The target is UspA domain-containing protein, and the binder is a nanobody. Residues are numbered sequentially along each chain.

Target: MKDSHAHQFELGTDGPKVIVVGMDGSDSSYRAAAYAAGLARRQNALLAAVYVQPVMSAGAAVGAPVAETTDRIAEDLVAEIRTETDRVKGIFDFRWEFHTFRGDPYNGLVKAADQLKADAVVVGASEQAGHRIIGSVAVRLVKAGRWPVTVVP

Starting design: QVQLQESGGGLVQAGGSLKLSCTASGLTSSLQQMGWFRQIARKKREFVASIAVVSGITNYLDSVKGRFIISRDDAKNTLYLQMNSLKPEDTAVYYCAAAKSTPDELTEEQFDYWGQGTQVTVSS

A model of the two together, with the target as the first chain:
Amino acid sequence: MKDSHAHQFELGTDGPKVIVVGMDGSDSSYRAAAYAAGLARRQNALLAAVYVQPVMSAGAAVGAPVAETTDRIAEDLVAEIRTETDRVKGIFDFRWEFHTFRGDPYNGLVKAADQLKADAVVVGASEQAGHRIIGSVAVRLVKAGRWPVTVVP
Amino acid sequence: QVQLQESGGGLVQAGGSLKLSCTASGLTSSLQQMGWFRQIARKKREFVASIAVVSGITNYLDSVKGRFIISRDDAKNTLYLQMNSLKPEDTAVYYCAAAKSTPDELTEEQFDYWGQGTQVTVSS
Repeated sequence: MKDSHAHQFELGTDGPKVIVVGMDGSDSSYRAAAYAAGLARRQNALLAAVYVQPVMSAGAAVGAPVAETTDRIAEDLVAEIRTETDRVKGIFDFRWEFHTFRGDPYNGLVKAADQLKADAVVVGASEQAGHRIIGSVAVRLVKAGRWPVTVVP
Repeated sequence: QVQLQESGGGLVQAGGSLKLSCTASGLTSSLQQMGWFRQIARKKREFVASIAVVSGITNYLDSVKGRFIISRDDAKNTLYLQMNSLKPEDTAVYYCAAAKSTPDELTEEQFDYWGQGTQVTVSS
């Protein structure tokens, strides 16, 4: 089965136009964003920073407290990205957008990558028991086989 | 702070056209998305159209897709909504809105800044 993306993306002729980076506010996600920004700049691509806002499943209605908390995290993320891009404007310029999606991290990133027509997905490494490992989101993205995936330690 | 000011509303016959404008001022470099909402009677404001500031990606309410065209002039910090083939059910107060992020769900709660609204009335 051919990847519908493959015949429109060839090495050296049509590099990535949209790079999605998953962000959750962790240090590794910021390192992933910095790496992805460098790729986006060199490729003249859009960096789409994506925060997946968690929601309660199983029919529980979680009102304003959950939405308010995740909205604040989203606001802090976009503000920090803007602060960093403003500080280096004119020296290290790149096109970027900040997107939010709802759901669990994996399904949210898949939805984001589909809707944004991502050419590549970048995620940070997870930390488990004090070690940097490839977390379940990154493993699932690689196994899905739909996008080039970079995991940034 | 960002201030939004709409203009271009008015009375038009069914099948007619109007073009709404919205000028943004203040800290406009913080904006990631702009859009139009409308309020019919005492209902919640419903999403009409949006445009991402950097990529230019647009979204439309299904009932206006093909009839309304959202656009933006970066140099003037001005958002437009070209409304064609207007119907009586398009009658509403139209609001310009802007956000510091680009949320997947396009609800009024996801937009940070709002204009005062402009009345559009479509007569049959």

Nothing here comes from a binding experiment: the structures and every effect described are computed predictions.

Problem: When comparing with the best design so far, here the starting one, could you kindly tell me if the P103I version has improved predicted binding to the target?

Solution: No, predicted binding has declined, and by a large margin. P103 sits in CDR3 and only grazes target T100. With I103, the model no longer places the binder with confidence. So slight a contact does not explain so large a loss. P103 stays.

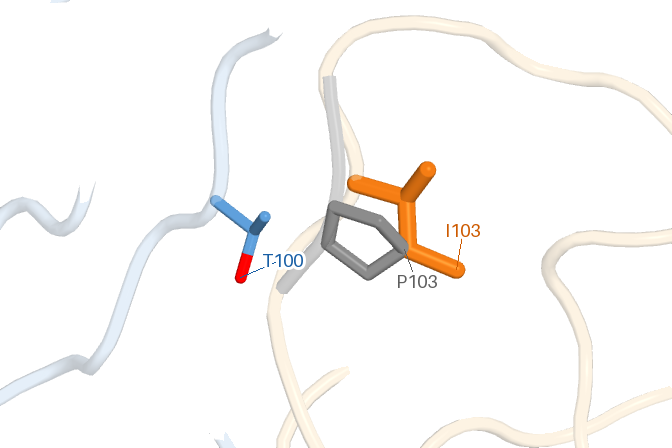
Close-up of P103I with target residue T100; the old side chain is gray, the new one orange and the target blue. Each close-up shows one of several predicted models, with close polar atoms joined by dashes; the description keeps to bonds found in a majority of the models.

Problem: Is predicted binding to the target diminished in the T102V variant?

Solution: No; it is enhanced, and this design becomes the best so far. Residue 102, in CDR3, pairs backbone to backbone with target F98 and T100 and rests against H99. V102 keeps all of this, while the binder's D104 gains a side-chain hydrogen bond to the backbone of R102. Valine is close to threonine in size but less polar, which may suit this spot better.

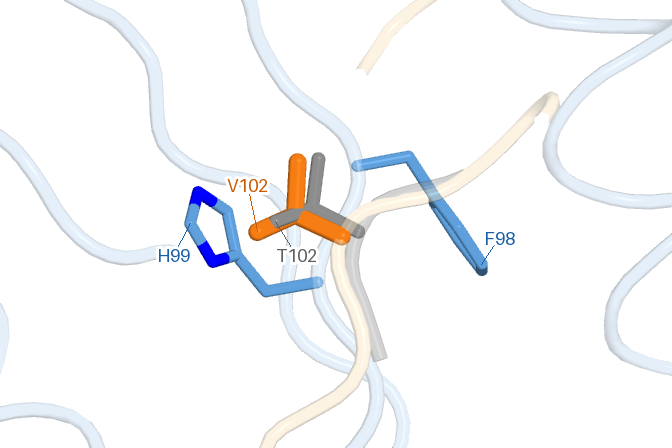
Close-up of T102V with target residues F98 and H99.

Problem: Is predicted binding to the target worse or better with S55Y, K100E and Q110E together?

Solution: Worse, by a large margin, and the substitutions are dropped. In CDR2, S55 bonds to target E97 through both its backbone and its side chain. In CDR3, K100 lies at the edge of V78 and R82, and Q110 at the edge of R102. The variant has no reliable modelled interface, so its new contacts are unknown. Tyrosine is much bulkier than serine and may not fit beside E97, but the three changes cannot be separated.

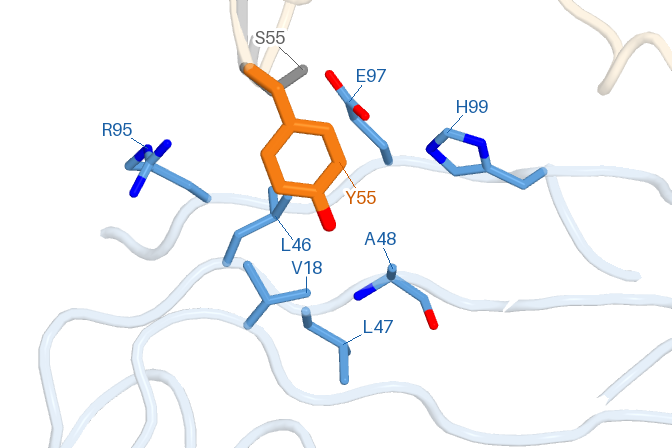
Close-up of S55Y, laid onto the earlier design's pose, with target residues V18, L46, L47, A48, R95, E97 and H99.

Problem: If K100Y and V102Y were made, would predicted binding to the target suffer?

Solution: Yes, predicted binding would suffer badly, so both residues stay as they are. K100 makes only marginal contact with target V78 and R82, whereas V102 pairs with F98 and T100 and touches H99. The model finds no dependable placement for the double variant. A large tyrosine may crowd the space that compact V102 fills, though K100Y could share the blame.

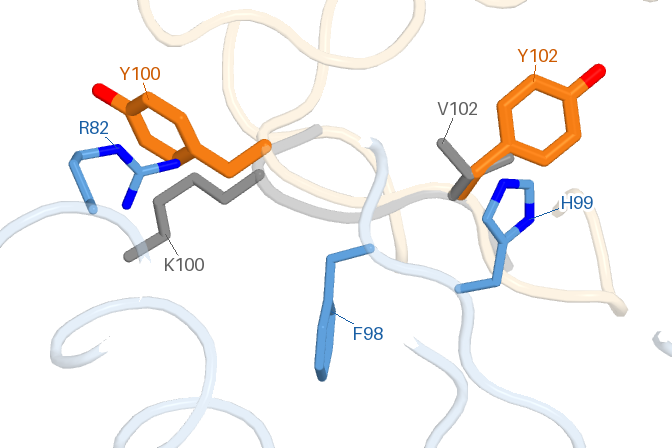
Close-up of V102Y and K100Y with target residues R82, F98 and H99.

Problem: When comparing with the best design so far, could you kindly tell me if the S30R, S101Y and D104E version has improved predicted binding to the target?

Solution: Yes, predicted binding has improved, and all three substitutions are carried forward. In CDR1, R30 keeps the backbone hydrogen bond to target R82 and now also lies against that residue. In CDR3, Y101 reaches A74 and T100 as well as F98, which S101 already touched. E104 keeps its predecessor's bonds to T100 and R102 and its salt bridge with K111, adding closer packing on K111. The larger, aromatic Y101 plausibly helps by covering more surface, but no single change can claim the gain.

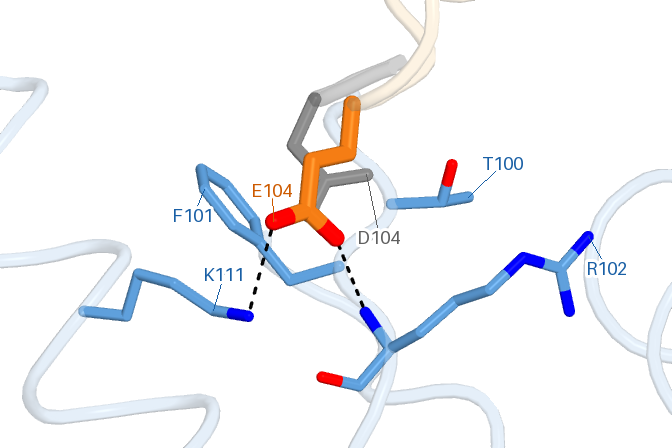
Close-up of D104E with target residues T100, F101, R102 and K111.

Problem: Is predicted binding to the target diminished in the R30P, A52L and S55D variant?

Solution: Yes, greatly diminished, and the best design so far is unchanged. R30 contacts target R82, A52 in CDR2 just grazes E97, and S55 holds E97 with backbone and side chain. None of the replacements has a trustworthy modelled contact. D55 would bring a negative charge towards the negative E97, a likely source of repulsion, although the other two changes may matter as much.

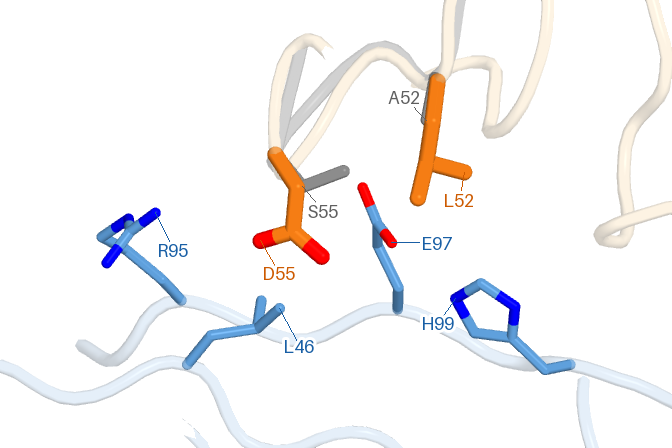
Close-up of S55D and A52L, laid onto the earlier design's pose, with target residues L46, R95, E97 and H99.

Problem: Is predicted binding to the target worse or better with I57V?

Solution: Neither; it is about unchanged, and I57 is kept. This CDR2 residue lightly touches target L116, and the slightly shorter V57 loses that touch. The neighbouring V54 also loses its backbone hydrogen bond to E97 in the model. The small change in side-chain size may explain why so little happens, though the lost bond might have suggested a decline.

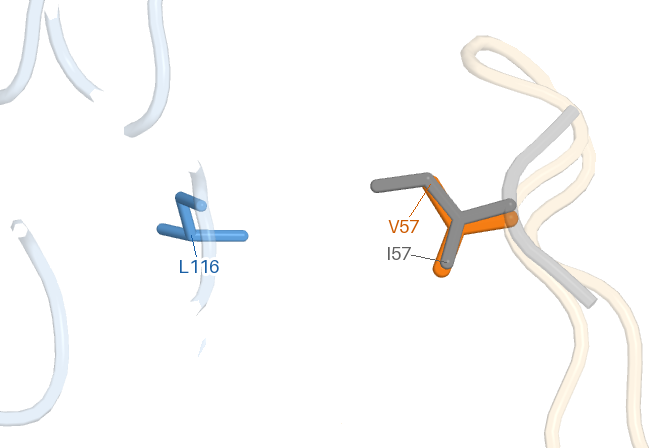
Close-up of I57V with target residue L116.

Problem: If S55F and P103Y were made, would predicted binding to the target suffer?

Solution: Yes, predicted binding would suffer, and neither is kept. F55 gains broad contact with target V18, L46, L47, A48 and L116, and keeps the backbone bond to E97. It loses the side-chain bond to E97, which phenylalanine cannot make. Y103 packs on T100, V53 gains a backbone bond to E97, and E105 packs on R102. The lost polar contact may outweigh the added ones, but the pair is tested only together.

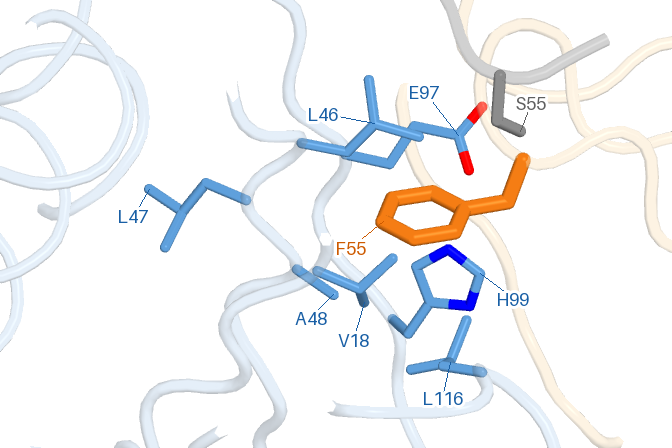
Close-up of S55F with target residues V18, L46, L47, A48, E97, H99 and L116.

Problem: When comparing with the best design so far, could you kindly tell me if the A52F and S55T version has improved predicted binding to the target?

Solution: No, predicted binding has declined sharply, and both changes are set aside. A52 is a small residue skimming target E97, and S55 bonds to the same glutamate twice. No interface is modelled reliably for the variant. Threonine retains serine's hydroxyl, so the far bulkier F52 is a reasonable suspect, but not a proven one.

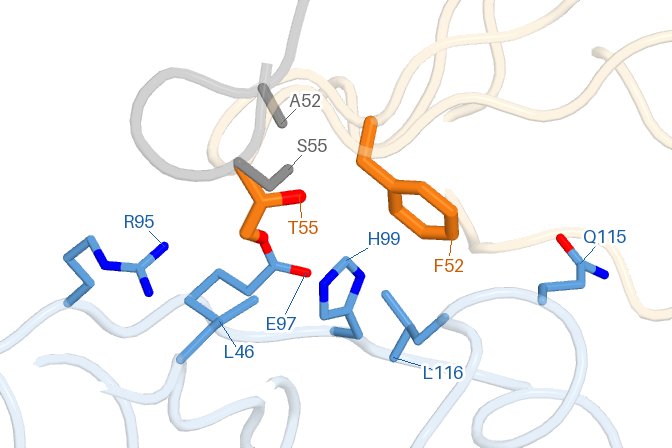
Close-up of S55T and A52F with target residues L46, R95, E97, H99, Q115 and L116.

Problem: Is predicted binding to the target diminished in the S55K variant?

Solution: Yes, strongly diminished, so S55 remains. Here the substitution stands alone, and the loss belongs to position 55. A positive lysine might seem a good partner for the negative target E97, yet the model gives no dependable pose. Its long side chain probably cannot take the place of compact serine, whose backbone and side chain both bond to E97.

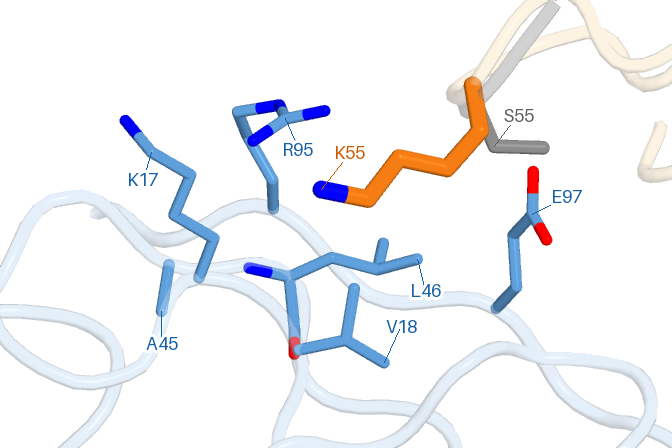
Close-up of S55K, laid onto the earlier design's pose, with target residues K17, V18, A45, L46, R95 and E97.

Problem: Is predicted binding to the target worse or better with A52P and P103E?

Solution: Worse, and the best design so far stands. P52 touches target E97 as slightly as A52 did. E103 gains a side-chain hydrogen bond to T100, where P103 had only a faint contact, but it also sits near the negative D71. Repulsion between these like charges may cost more than the new bond brings, though A52P could contribute.

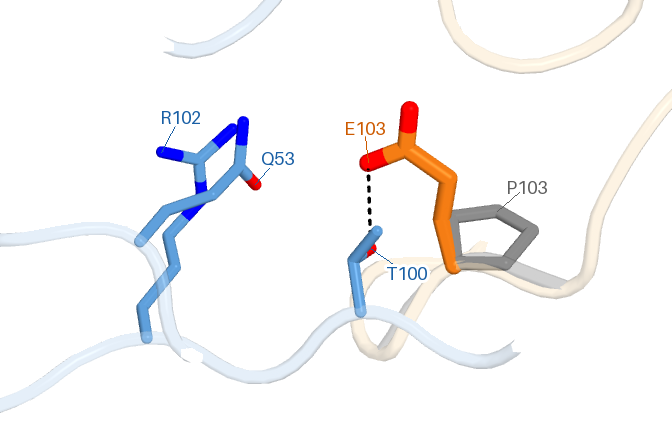
Close-up of P103E with target residues Q53, T100 and R102.

Problem: If V54L and P103S were made, would predicted binding to the target suffer?

Solution: No, predicted binding would actually improve, and both substitutions are carried forward. In CDR2, L54 exchanges V54's packing on target R95 and E97 for packing on L46, and keeps its backbone bond to E97. S103 makes a side-chain hydrogen bond to T100. Elsewhere, R30 gains a salt bridge with D86, Q32 a side-chain bond to the backbone of W96, and V53 a backbone bond to E97. Nonpolar leucine meeting nonpolar L46 is a sensible match, but the gain belongs to the pair.

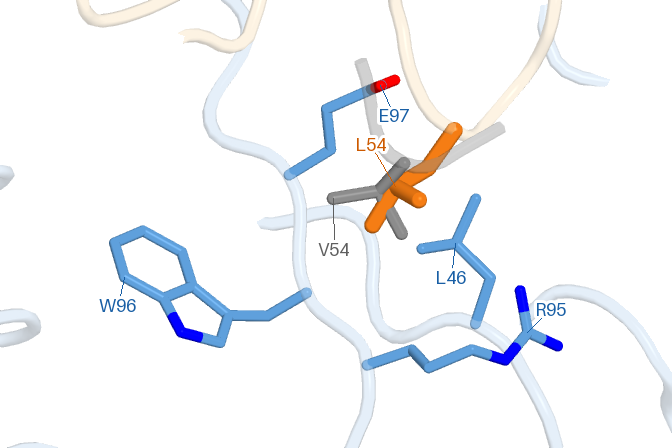
Close-up of V54L with target residues L46, R95, W96 and E97.

Problem: When comparing with the best design so far, could you kindly tell me if the V53A and S55R version has improved predicted binding to the target?

Solution: No, predicted binding has declined by a wide margin, and both are rejected. V53 bonds to target E97 through its backbone, and S55 through backbone and side chain. The variant's contacts cannot be modelled with confidence. Arginine, like lysine, is long and positive, and probably too large for serine's place; the part played by V53A is unclear.

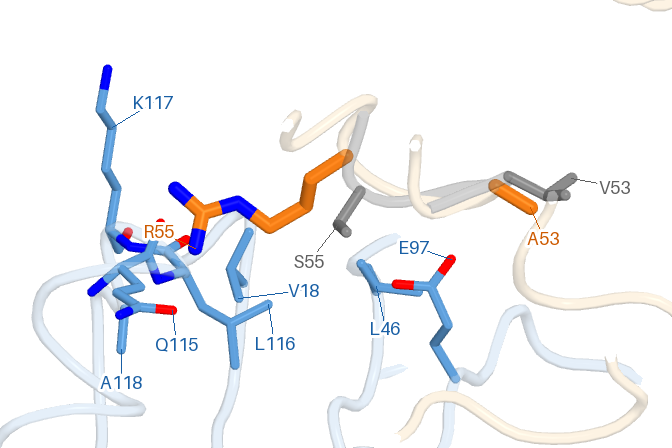
Close-up of S55R and V53A, laid onto the earlier design's pose, with target residues V18, L46, E97, Q115, L116, K117 and A118.

Problem: Is predicted binding to the target diminished in the R30S and V102T variant?

Solution: Yes, diminished, so R30 and V102 stay. S30 loses the packing on target R82 and the salt bridge with D86, but has a backbone bond to R82. T102 keeps its pairing with F98 and T100 and its contact with H99, but no longer packs on E97; L54 now does. Threonine's greater polarity may again suit position 102 less well, though R30S changes alongside it.

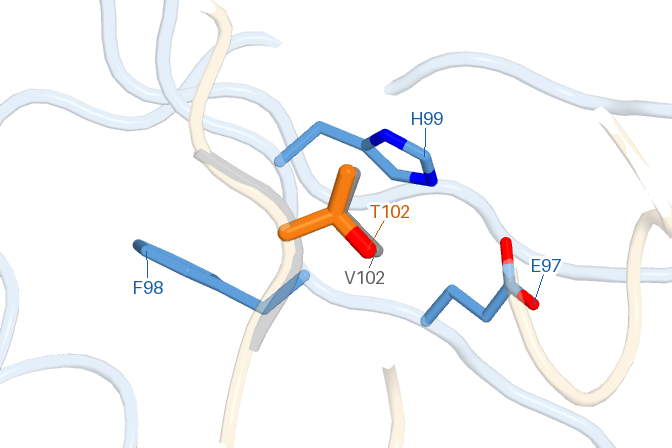
Close-up of V102T with target residues E97, F98 and H99.

Problem: Is predicted binding to the target worse or better with Q110N?

Solution: Neither; it is about unchanged, and Q110 is retained. This CDR3 residue merely brushes target D71, and the shorter N110 loses even that. E105 also no longer sits close to D71, a proximity of like charges. With so little contact at stake, a flat result is unsurprising.

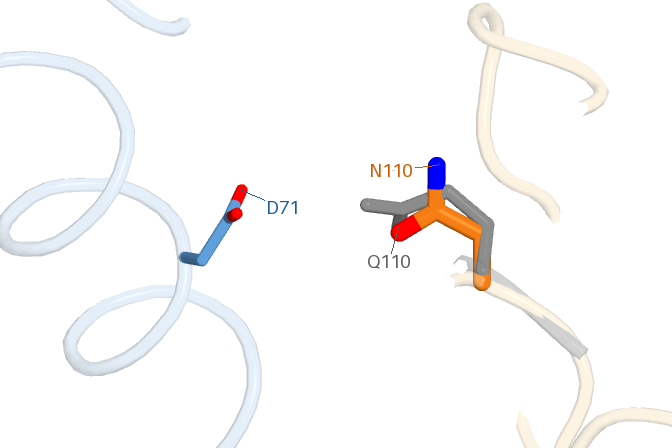
Close-up of Q110N with target residue D71.

Problem: If Q32I, S55D and S103R were made, would predicted binding to the target suffer?

Solution: Yes, predicted binding would suffer severely, and none is adopted. Q32, in CDR1, bonds through its side chain to the backbone of target W96 and F98 and packs on E97. S55 bonds to E97, and S103 to T100. No credible interface emerges for the variant. Isoleucine's side chain cannot form hydrogen bonds, so Q32's would be lost, but the three effects cannot be told apart.

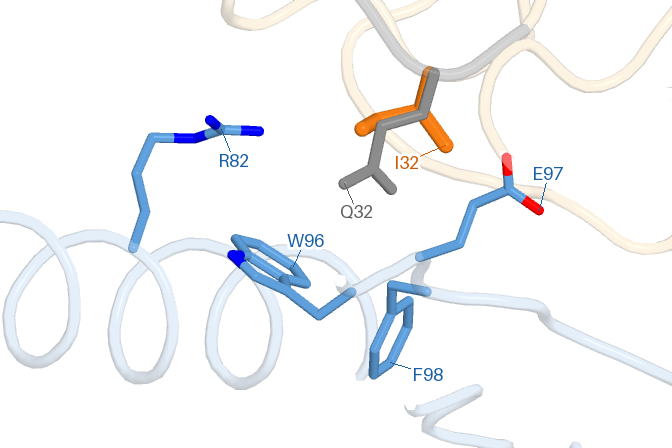
Close-up of Q32I, laid onto the earlier design's pose, with target residues R82, W96, E97 and F98.

Problem: When comparing with the best design so far, could you kindly tell me if the R30W version has improved predicted binding to the target?

Solution: No, predicted binding is on a par, and R30 is kept. W30 still packs on target R82 but loses the salt bridge with D86. L54 gains contact with E97, while I57 loses contact with Q115. Tryptophan's large aromatic surface may make up for the missing charge.

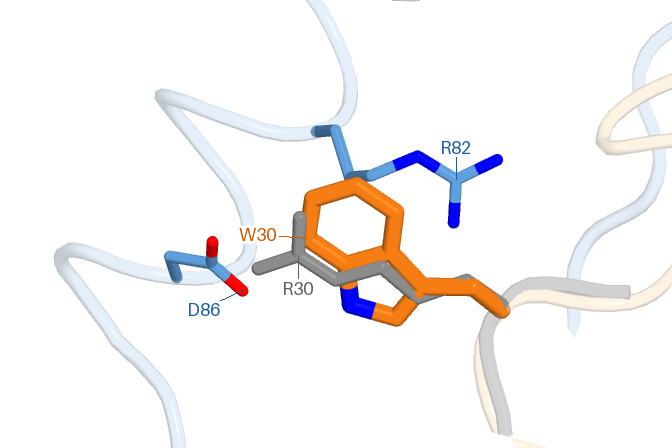
Close-up of R30W with target residues R82 and D86.

Problem: Which design is the overall best, and what does it change?

Solution: It is the one carrying S30R, V54L, S101Y, T102V, P103S and D104E, and its predicted binding is far better than the starting design's.

Final design: QVQLQESGGGLVQAGGSLKLSCTASGLTSRLQQMGWFRQIARKKREFVASIAVLSGITNYLDSVKGRFIISRDDAKNTLYLQMNSLKPEDTAVYYCAAAKYVSEELTEEQFDYWGQGTQVTVSS

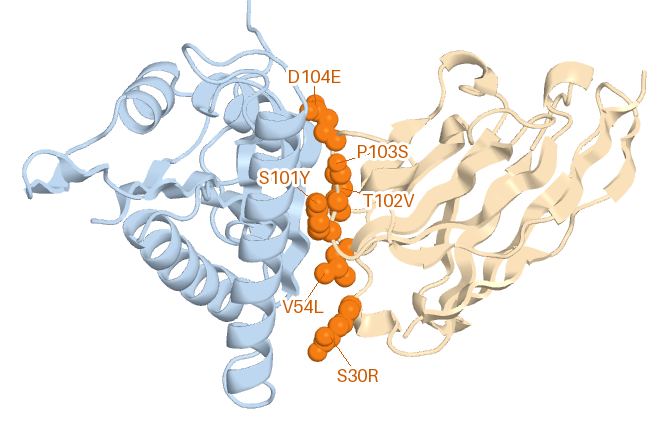
The whole final complex, with the target pale blue, the binder pale orange and the side chains that differ from the start as orange spheres.

Problem: What does this target want from a binder?

Solution: The predictions favor a CDR3 that pairs with the target strand around F98 to R102. Position 102 wants a compact, nonpolar side chain: valine beats threonine when tested alone. Position 104 suits a negative residue facing K111, and 101 a broad aromatic one over A74, V78 and F98, though these arrived together with S30R. At 103, small, polar serine belongs to the best design; isoleucine alone is harmful, and a negative charge near D71 looks risky.

In CDR2, serine at 55 is the clearest requirement. It bonds to E97, and every replacement tried comes out worse, although only lysine is tested alone. Leucine at 54 suits L46, with credit shared with P103S. Bulk at 52 is best avoided, with the caution that A52 never changes alone.

In CDR1, Q32 should probably keep its polar side chain for the backbone of W96 and F98. Position 30 is more tolerant: arginine, which can reach D86, and tryptophan are predicted to be equals. Positions 57 and 110 accept slightly shorter side chains with little predicted effect, so they offer less to gain.